# Minibinder edits against a Streptomyces DciA family protein

The starting design is an 88-residue helical minibinder that rests its second and third helices on a largely helical patch of a DciA family protein from Streptomyces.

Target sequence: MTERRMVAPAADGSVLAQFNNILAAAAPELAGHVRAVQFDADIGRLDVTPDAPAYGTQLRWRAPELIEAANERVQGANVRAVHIQGPGPPRRPPTRPCIR

Starting binder sequence: SPEIRELERMYNELERMFDRLLKMASGENRRRLRDLRRLARSEFKEVMSRIRASTSPKEKQKAIDFLREFLFIVRMELELIEYEIENQ

Predicted starting complex, target first:
């Protein structure tokens, strides 16, 4: 009789190991532009870092799909949130950006 | 809708910038431009479709605000890439 109790610590390693597959399933346009940093299995928080602000903004928009894809691919992961670390959006939008 | 026309104008400006910069770019900057263009096209299409289909004024405005911010951020990235191309 095998006990299946210790899934949560393995789940953080599995979420990180599968991150590129999860990202490709949820938002293939982000592939190669977002890296997983860590997964805190106790609170279900997946920390990621985009390589430019546009990818971070889009990931924020797509976070529900990313969470769903992670939980579909990694049994017992229980991802609840995506936390995006740097790079941030620009501080001030230009009002009239016409250049030529 | 004036907000939809604004979003379309912003996007058309980005496409013109992509066309121009891709003619000038090589190496890593060319790859950054191609990937960013793919993202911008996909998200403009998807979010604009959501805006047009929305029956909730609150959700419609949320999507408009998101798309405006997204297109602005893409433009800022393009201006950075343009600077790097011109100063290499």
């Amino acid at each position: 009789m095998t006990e299946r109790r210790m899934v949560a610590p393995a789940a953080d390693g599995s979420v990180l190991a599968q991150f590129n597959n999860i990202l490709a399933a949820a938002a293939p346009e982000l592939a190669g532009h977002v890296r997983a940093v860590q997964f805190d299995a106790d609170i279900g928080r997946l920390d990621v870092t985009p390589d430019a602000p546009a990818y971070g903004t889009q990931l924020r928009w797509r976070a529900p799909e990313l969470i769903e894809a992670a939980n579909e691919r990694v049994q017992g992961a229980n991802v609840r949130a995506v936390h995006i670390q740097g790079p941030g959006p620009p501080r001030r939008p230009p009002t009239r950006p016409c250049i030529r | 809708s004036p907000e939809i026309r604004e979003l379309e104008r912003m996007y058309n400006e980005l496409e013109r910038m992509f066309d121009r910069l891709l003619k000038m770019a090589s190496g890593e900057n060319r790859r950054r431009l191609r990937d960013l263009r793919r993202l911008a096209r996909s998200e403009f299409k998807e979010v604009m479709s959501r805006i047009r289909a929305s029956t909730s004024p609150k959700e419609k405005q949320k999507a408009i605000d998101f798309l405006r911010e997204f297109l602005f951020i893409v433009r800022m990235e393009l201006e950075l890439i343009e600077y790097e191309i011109e100063n290499q």

Helix 2 runs past target His33, Glu29, Tyr55 and Gln58, while helix 3 covers target Pro53, Ala54 and Thr57. Both reach target Trp61. All structures and binding effects here are computed and would need experiments to confirm them.

Each candidate edits the template, meaning the best binder so far, and is compared with it.

## 1. Glu77→Leu

Binder Glu77, in helix 3, grazes target Ala52 and Pro53. The edit is predicted to impair binding severely and is dropped. No reliable bound arrangement emerges. This edge may prefer a polar side chain, though such light contacts do not explain so large an effect.

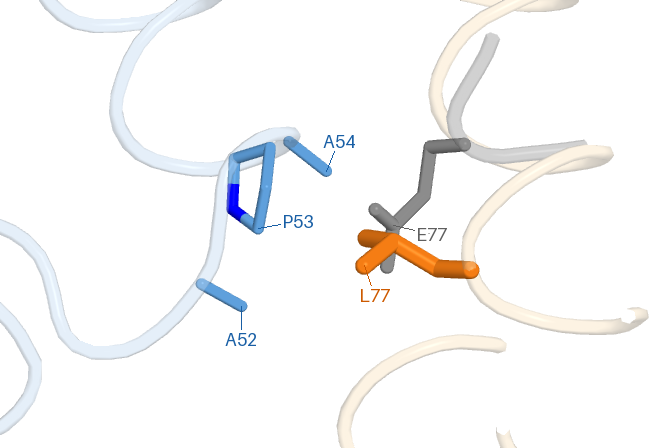
Glu77→Leu near target Ala52, Pro53 and Ala54, with the old side chain gray, the new one orange and target residues blue. Each close-up shows one of several predicted models, with close polar atoms joined by dashes; a bond that most other predictions lack is treated as absent in the text.

## 2. Glu43→Met

In helix 2, Glu43 hydrogen-bonds to target Gln58 and forms a salt bridge with target Arg62, but lies near the like-charged target Glu29. The change is computed to be favorable, and this candidate becomes the template. Met43 lies against target Gln58 and Trp61, and binder Glu46 gains a hydrogen bond to that tryptophan. Relieving repulsion and covering the indole ring probably outweigh the lost polar bonds.

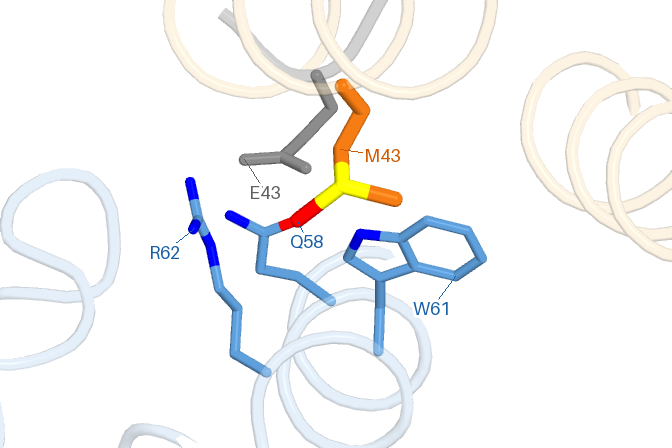
Glu43→Met beside target Gln58, Trp61 and Arg62.

## 3. Arg31→Lys

Arg31 of helix 2 only brushes target His33. The swap is predicted to be harmless but brings no gain, so the template stays. Lysine makes no lasting target contact, suggesting that the original one matters little.

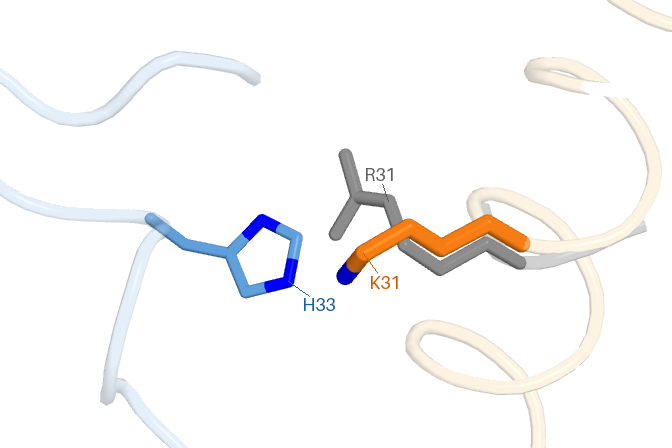
Arg31→Lys near target His33.

## 4. Arg50→Ala + Ile73→Tyr

Arg50 in helix 2 leans on target Trp61, and Ile73 in helix 3 covers target Pro53 and Ala54. Together the edits are predicted to be harmful and are discarded. Ala50 still touches the tryptophan, while Tyr73 keeps both partners and adds target Pro89. Alanine may cover too little, or the rigid tyrosine ring may fit poorly.

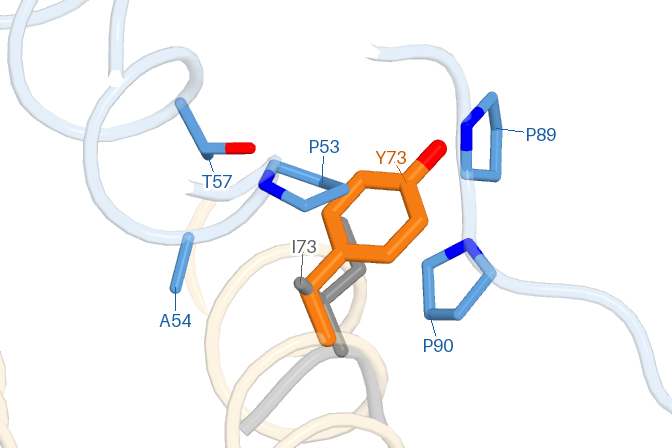
Ile73→Tyr with target Pro53, Ala54, Thr57, Pro89 and Pro90.

## 5. Leu39→Val + Glu46→Asp

On helix 2, Leu39 sits among target Glu29, Ala54, Tyr55 and Gln58, while Glu46 bonds to target Trp61 and Arg62. Binding is predicted to improve, and both edits enter the template. Val39 lets go of target Ala54, and Asp46 keeps only the salt bridge to target Arg62, which now also hydrogen-bonds to binder Ser42. Shorter side chains may let the helix settle better, but neither edit can be credited alone.

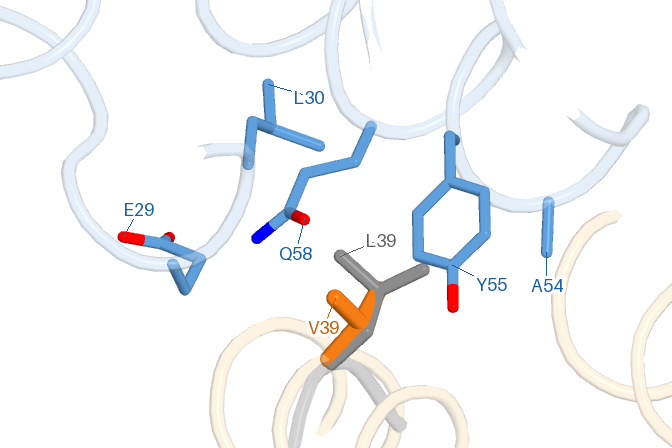
Leu39→Val among target Glu29, Leu30, Ala54, Tyr55 and Gln58.

## 6. Leu36→Met + Phe70→Thr

Leu36 in helix 2 lightly touches target Ala54 and Tyr55. Phe70 in helix 3 now rests on target Ala54 and Thr57. This pair is computed to be strongly unfavorable and is not kept. Both new residues lose target Ala54. Replacing a broad ring with small, polar threonine plausibly leaves a gap, though Met36 may contribute.

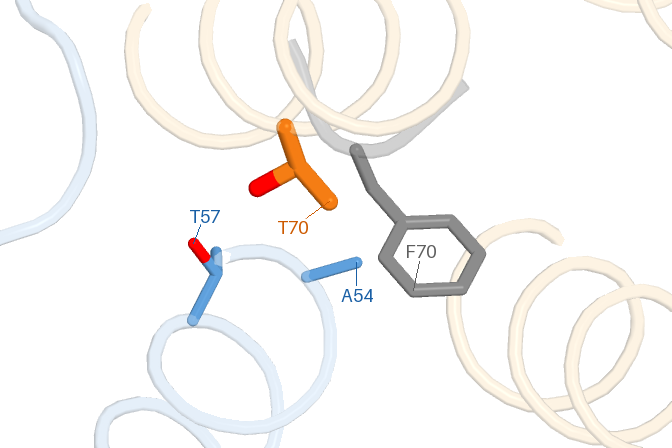
Phe70→Thr beside target Ala54 and Thr57.

## 7. Arg52→Asn

Arg52, in helix 2, has no persistent target partner. Predicted binding is essentially unchanged, and the template keeps arginine. Asn52 is likewise out of contact, which probably explains the tolerance. Elsewhere, binder Met76 picks up target Arg92.

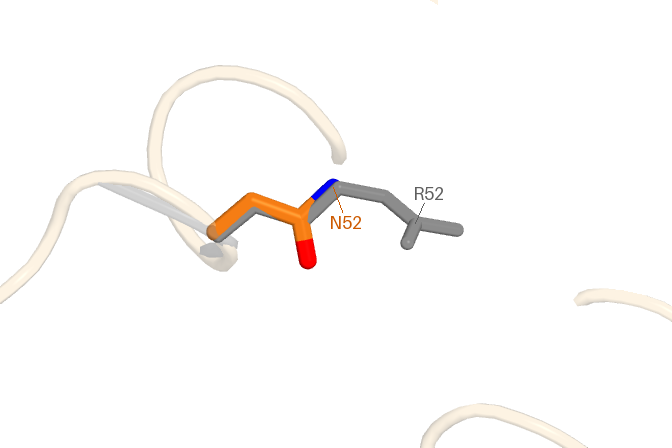
Arg52→Asn, with the template laid onto the candidate's pose and no target residue close enough to draw.

## 8. Tyr11→Phe

Tyr11 lies in helix 1, off the interface. Removing its hydroxyl is computed to be neutral, so the template stands. Phe11 makes no stable target contact either, and a contact between binder Met76 and target Pro90 brings no evident benefit.

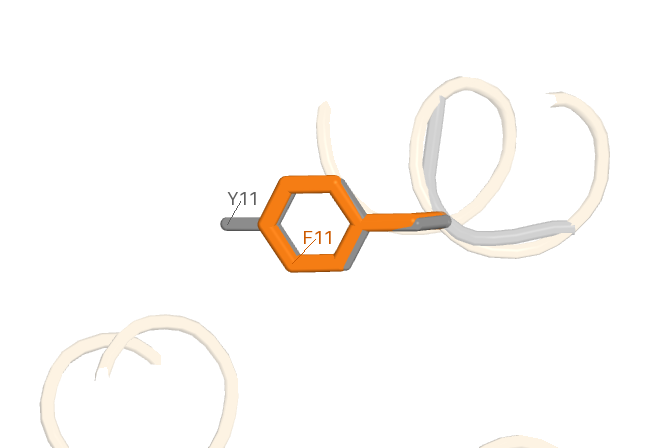
Tyr11→Phe, with the template overlaid on the candidate's pose and no target residue near enough to show.

## 9. Met43→Phe + Phe72→Tyr

Met43 contacts target Gln58 and Trp61, while Phe72 in helix 3 has no regular partner in this template. The combination is predicted to impair binding and is set aside. Phe43 keeps both neighbors, and Tyr72 skims target Pro93. However, binder Val39 loses target Gln58, and binder Ser42 loses its bond to target Arg62. A stiff ring at 43 may nudge helix 2 away, although the edits are not separated.

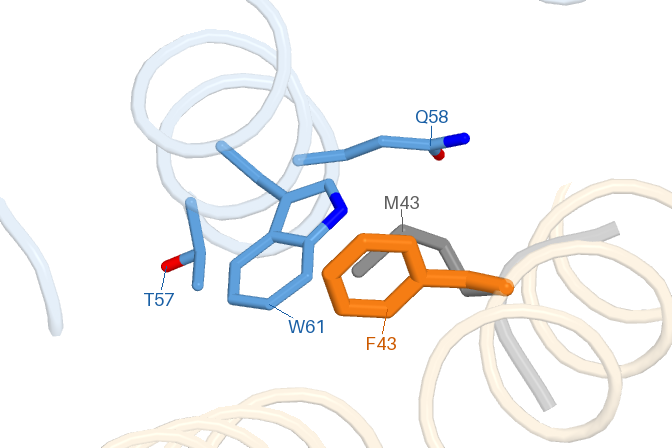
Met43→Phe next to target Thr57, Gln58 and Trp61.

## 10. Val39→Asn + Ile73→Met

Val39 lies against target Glu29, Tyr55 and Gln58, and Ile73 against target Pro53 and Ala54. The pair is predicted to be helpful and gives the new template. Asn39 keeps its neighbors and adds hydrogen bonds to target Gln58 and the backbone of target Glu29. Met73 extends to target Pro89 and Pro90. The binder also shifts, settling its Leu36 on target Tyr55 and its Glu69 on target Thr57. An amide seems suited to the polar groups around position 39, but the methionine may share the credit.

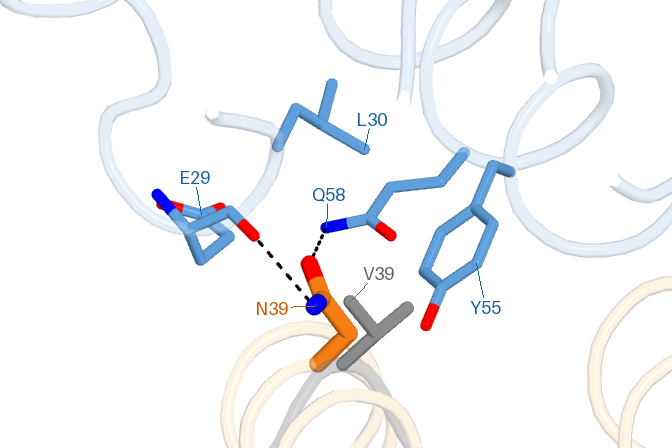
Val39→Asn among target Glu29, Leu30, Tyr55 and Gln58.

## 11. Met43→Arg

Met43 still rests on target Gln58 and Trp61. Arginine is predicted to be very harmful, so methionine remains. The candidate has no dependable bound pose. A likely cause is placing a positive charge near target Arg62 while giving up nonpolar cover for the tryptophan.

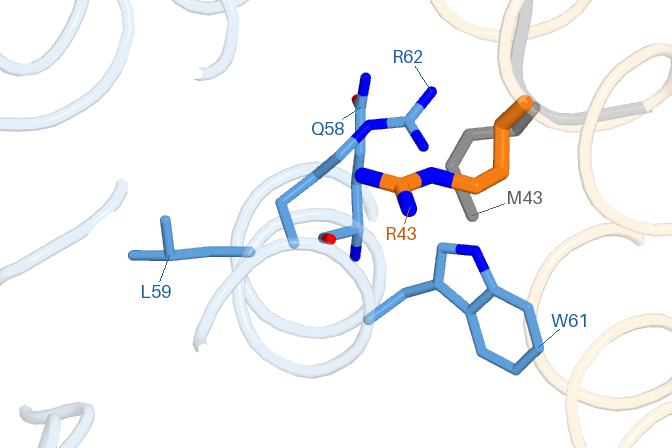
Met43→Arg, laid onto the template's pose, with target Gln58, Leu59, Trp61 and Arg62.

## 12. Phe66→Leu + Phe70→Leu

In helix 3, Phe66 touches target Thr57 and Trp61, and Phe70 spans target Ala54, Thr57 and Gln58. The double edit is computed to be highly unfavorable, and the template is retained. Leu66 loses target Thr57, and Leu70 loses target Ala54. The smaller side chains may leave this face underfilled, but this candidate alone cannot show which matters.

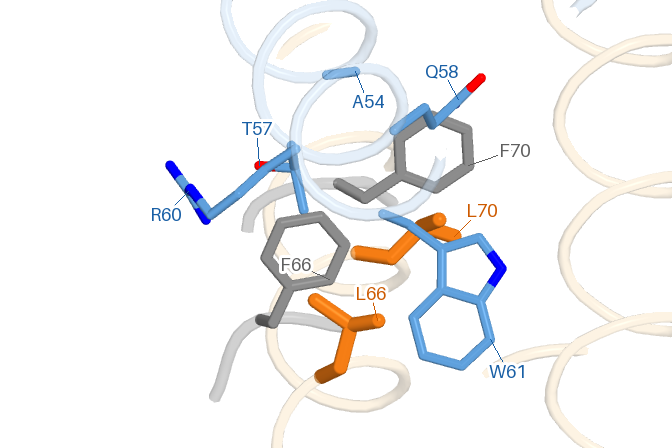
Phe66→Leu + Phe70→Leu facing target Ala54, Thr57, Gln58, Arg60 and Trp61.

## 13. Asp35→Asn

Asp35 of helix 2 sits against target His33 and hydrogen-bonds to it. The edit is predicted to impair binding and is not adopted. Asn35 stays in contact but loses the bond, suggesting that the histidine prefers a charged carboxylate to a neutral amide.

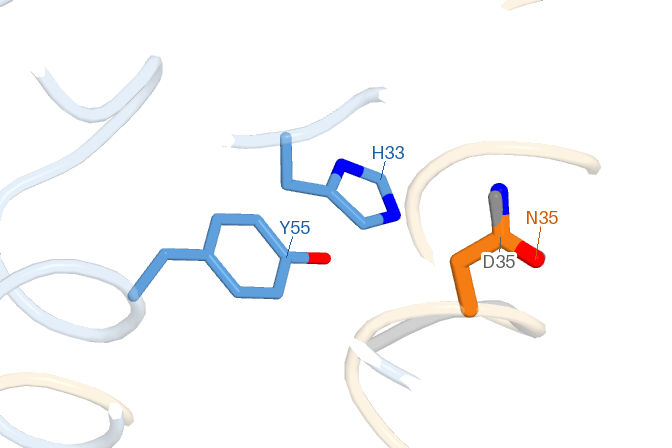
Asp35→Asn near target His33 and Tyr55, with the template laid onto the candidate's pose.

## 14. Phe66→Asp + Phe70→Leu

Between them, these phenylalanines cover target Ala54, Thr57, Gln58 and Trp61. A large loss of binding is predicted, and neither edit is kept. Asp66 touches only target Trp61, Leu70 trades target Ala54 for that tryptophan, and binder Leu36 loses its backbone hydrogen bond to target Tyr55. Burying a carboxylate may be costly, but Leu70, shared with candidate 12, is also suspect.

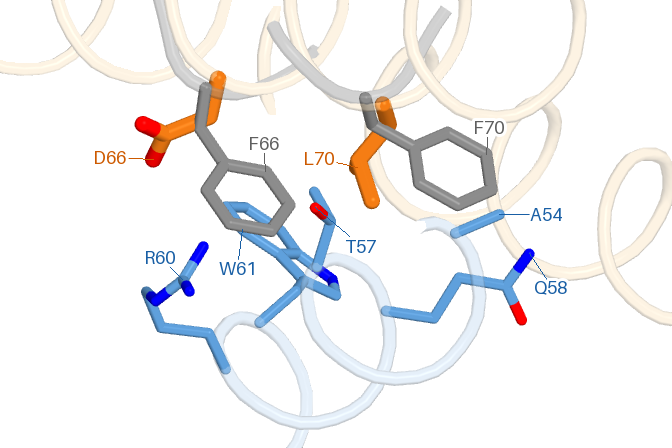
Phe66→Asp + Phe70→Leu opposite target Ala54, Thr57, Gln58, Arg60 and Trp61.

## 15. Met43→Leu + Phe66→Tyr

Both original residues flank target Trp61, with Met43 also on target Gln58 and Phe66 on target Thr57. The pair is predicted to impair binding sharply, leaving the template as it is. Leu43 keeps its partners, Tyr66 loses the threonine, and binder Arg50 gains a salt bridge to target Glu65. Either leucine's branching or tyrosine's hydroxyl may crowd the site.

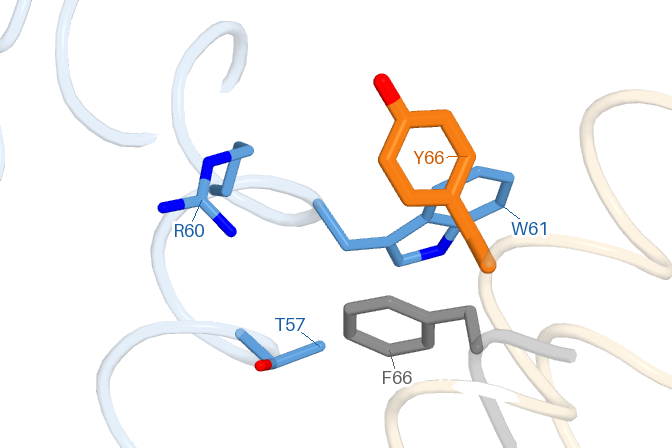
Phe66→Tyr near target Thr57, Arg60 and Trp61.

## 16. Phe66→Leu

Phe66, lying on target Thr57 and Trp61, is now changed alone. This is computed to be favorable and is carried forward. Leu66 keeps both contacts, binder Ala63 reaches target Trp61, and binder Glu69 hydrogen-bonds to target Thr57, although binder Asp46 loses its salt bridge. The smaller side chain probably lets helix 3 sit closer. Candidate 12 differs only by Phe70→Leu, so its large predicted loss traces to that edit, at least alongside Leu66.

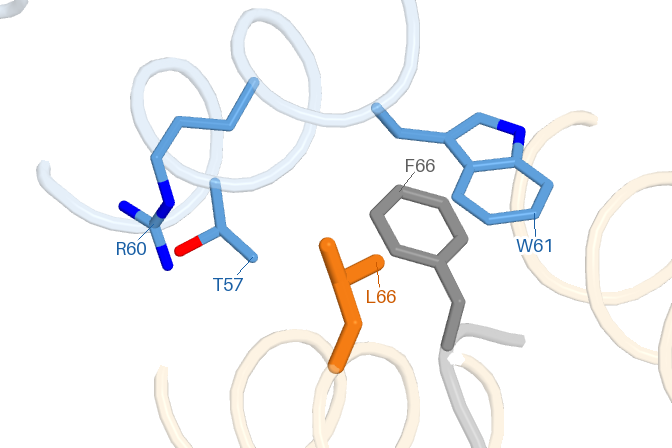
Phe66→Leu beside target Thr57, Arg60 and Trp61.

## The resulting design

Candidate 16 is the best overall, carrying Leu39→Asn + Glu43→Met + Glu46→Asp + Phe66→Leu + Ile73→Met. Its interface is modelled with confidence, and it is predicted to bind far better than the starting design.

Final binder sequence: SPEIRELERMYNELERMFDRLLKMASGENRRRLRDLRRNARSMFKDVMSRIRASTSPKEKQKAIDLLREFLFMVRMELELIEYEIENQ

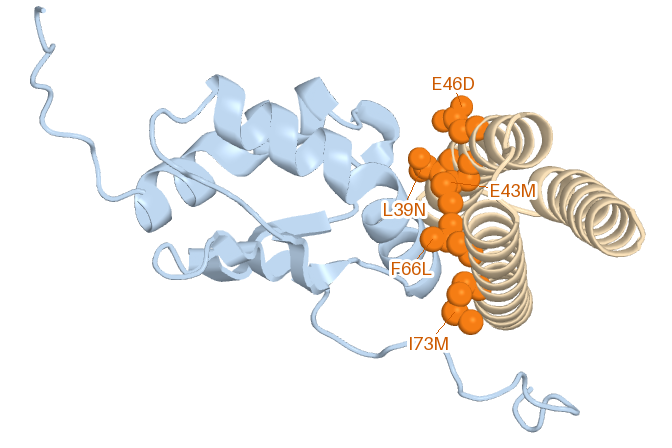
The final complex, with the target pale blue, the binder pale orange and side chains that differ from the start as orange spheres.

## What the target wants

The predictions favor nonpolar cover around target Trp61, with flexible methionine at binder position 43 and leucine at 66, supported by binder Val47, Arg50 and Ala63. They favor keeping the ring of binder Phe70 across target Ala54, Thr57 and Gln58. Binder Met73 suits target Pro53 and Ala54, though it is only tested together with Asn39.

Polar groups anchor the rest. Binder Asp35 bonds to target His33, binder Asn39 to target Gln58 and the Glu29 backbone, and binder Glu69 to target Thr57 and Arg60.

The predictions argue against either charge at binder position 43, a smaller residue at 70, asparagine at 35 and leucine at 77. Phe43, Tyr66 and Tyr73 in the binder are also doubtful, though each appears only in a pair. The edits at binder positions 11, 31 and 52, with little or no target contact, offer no computed gain.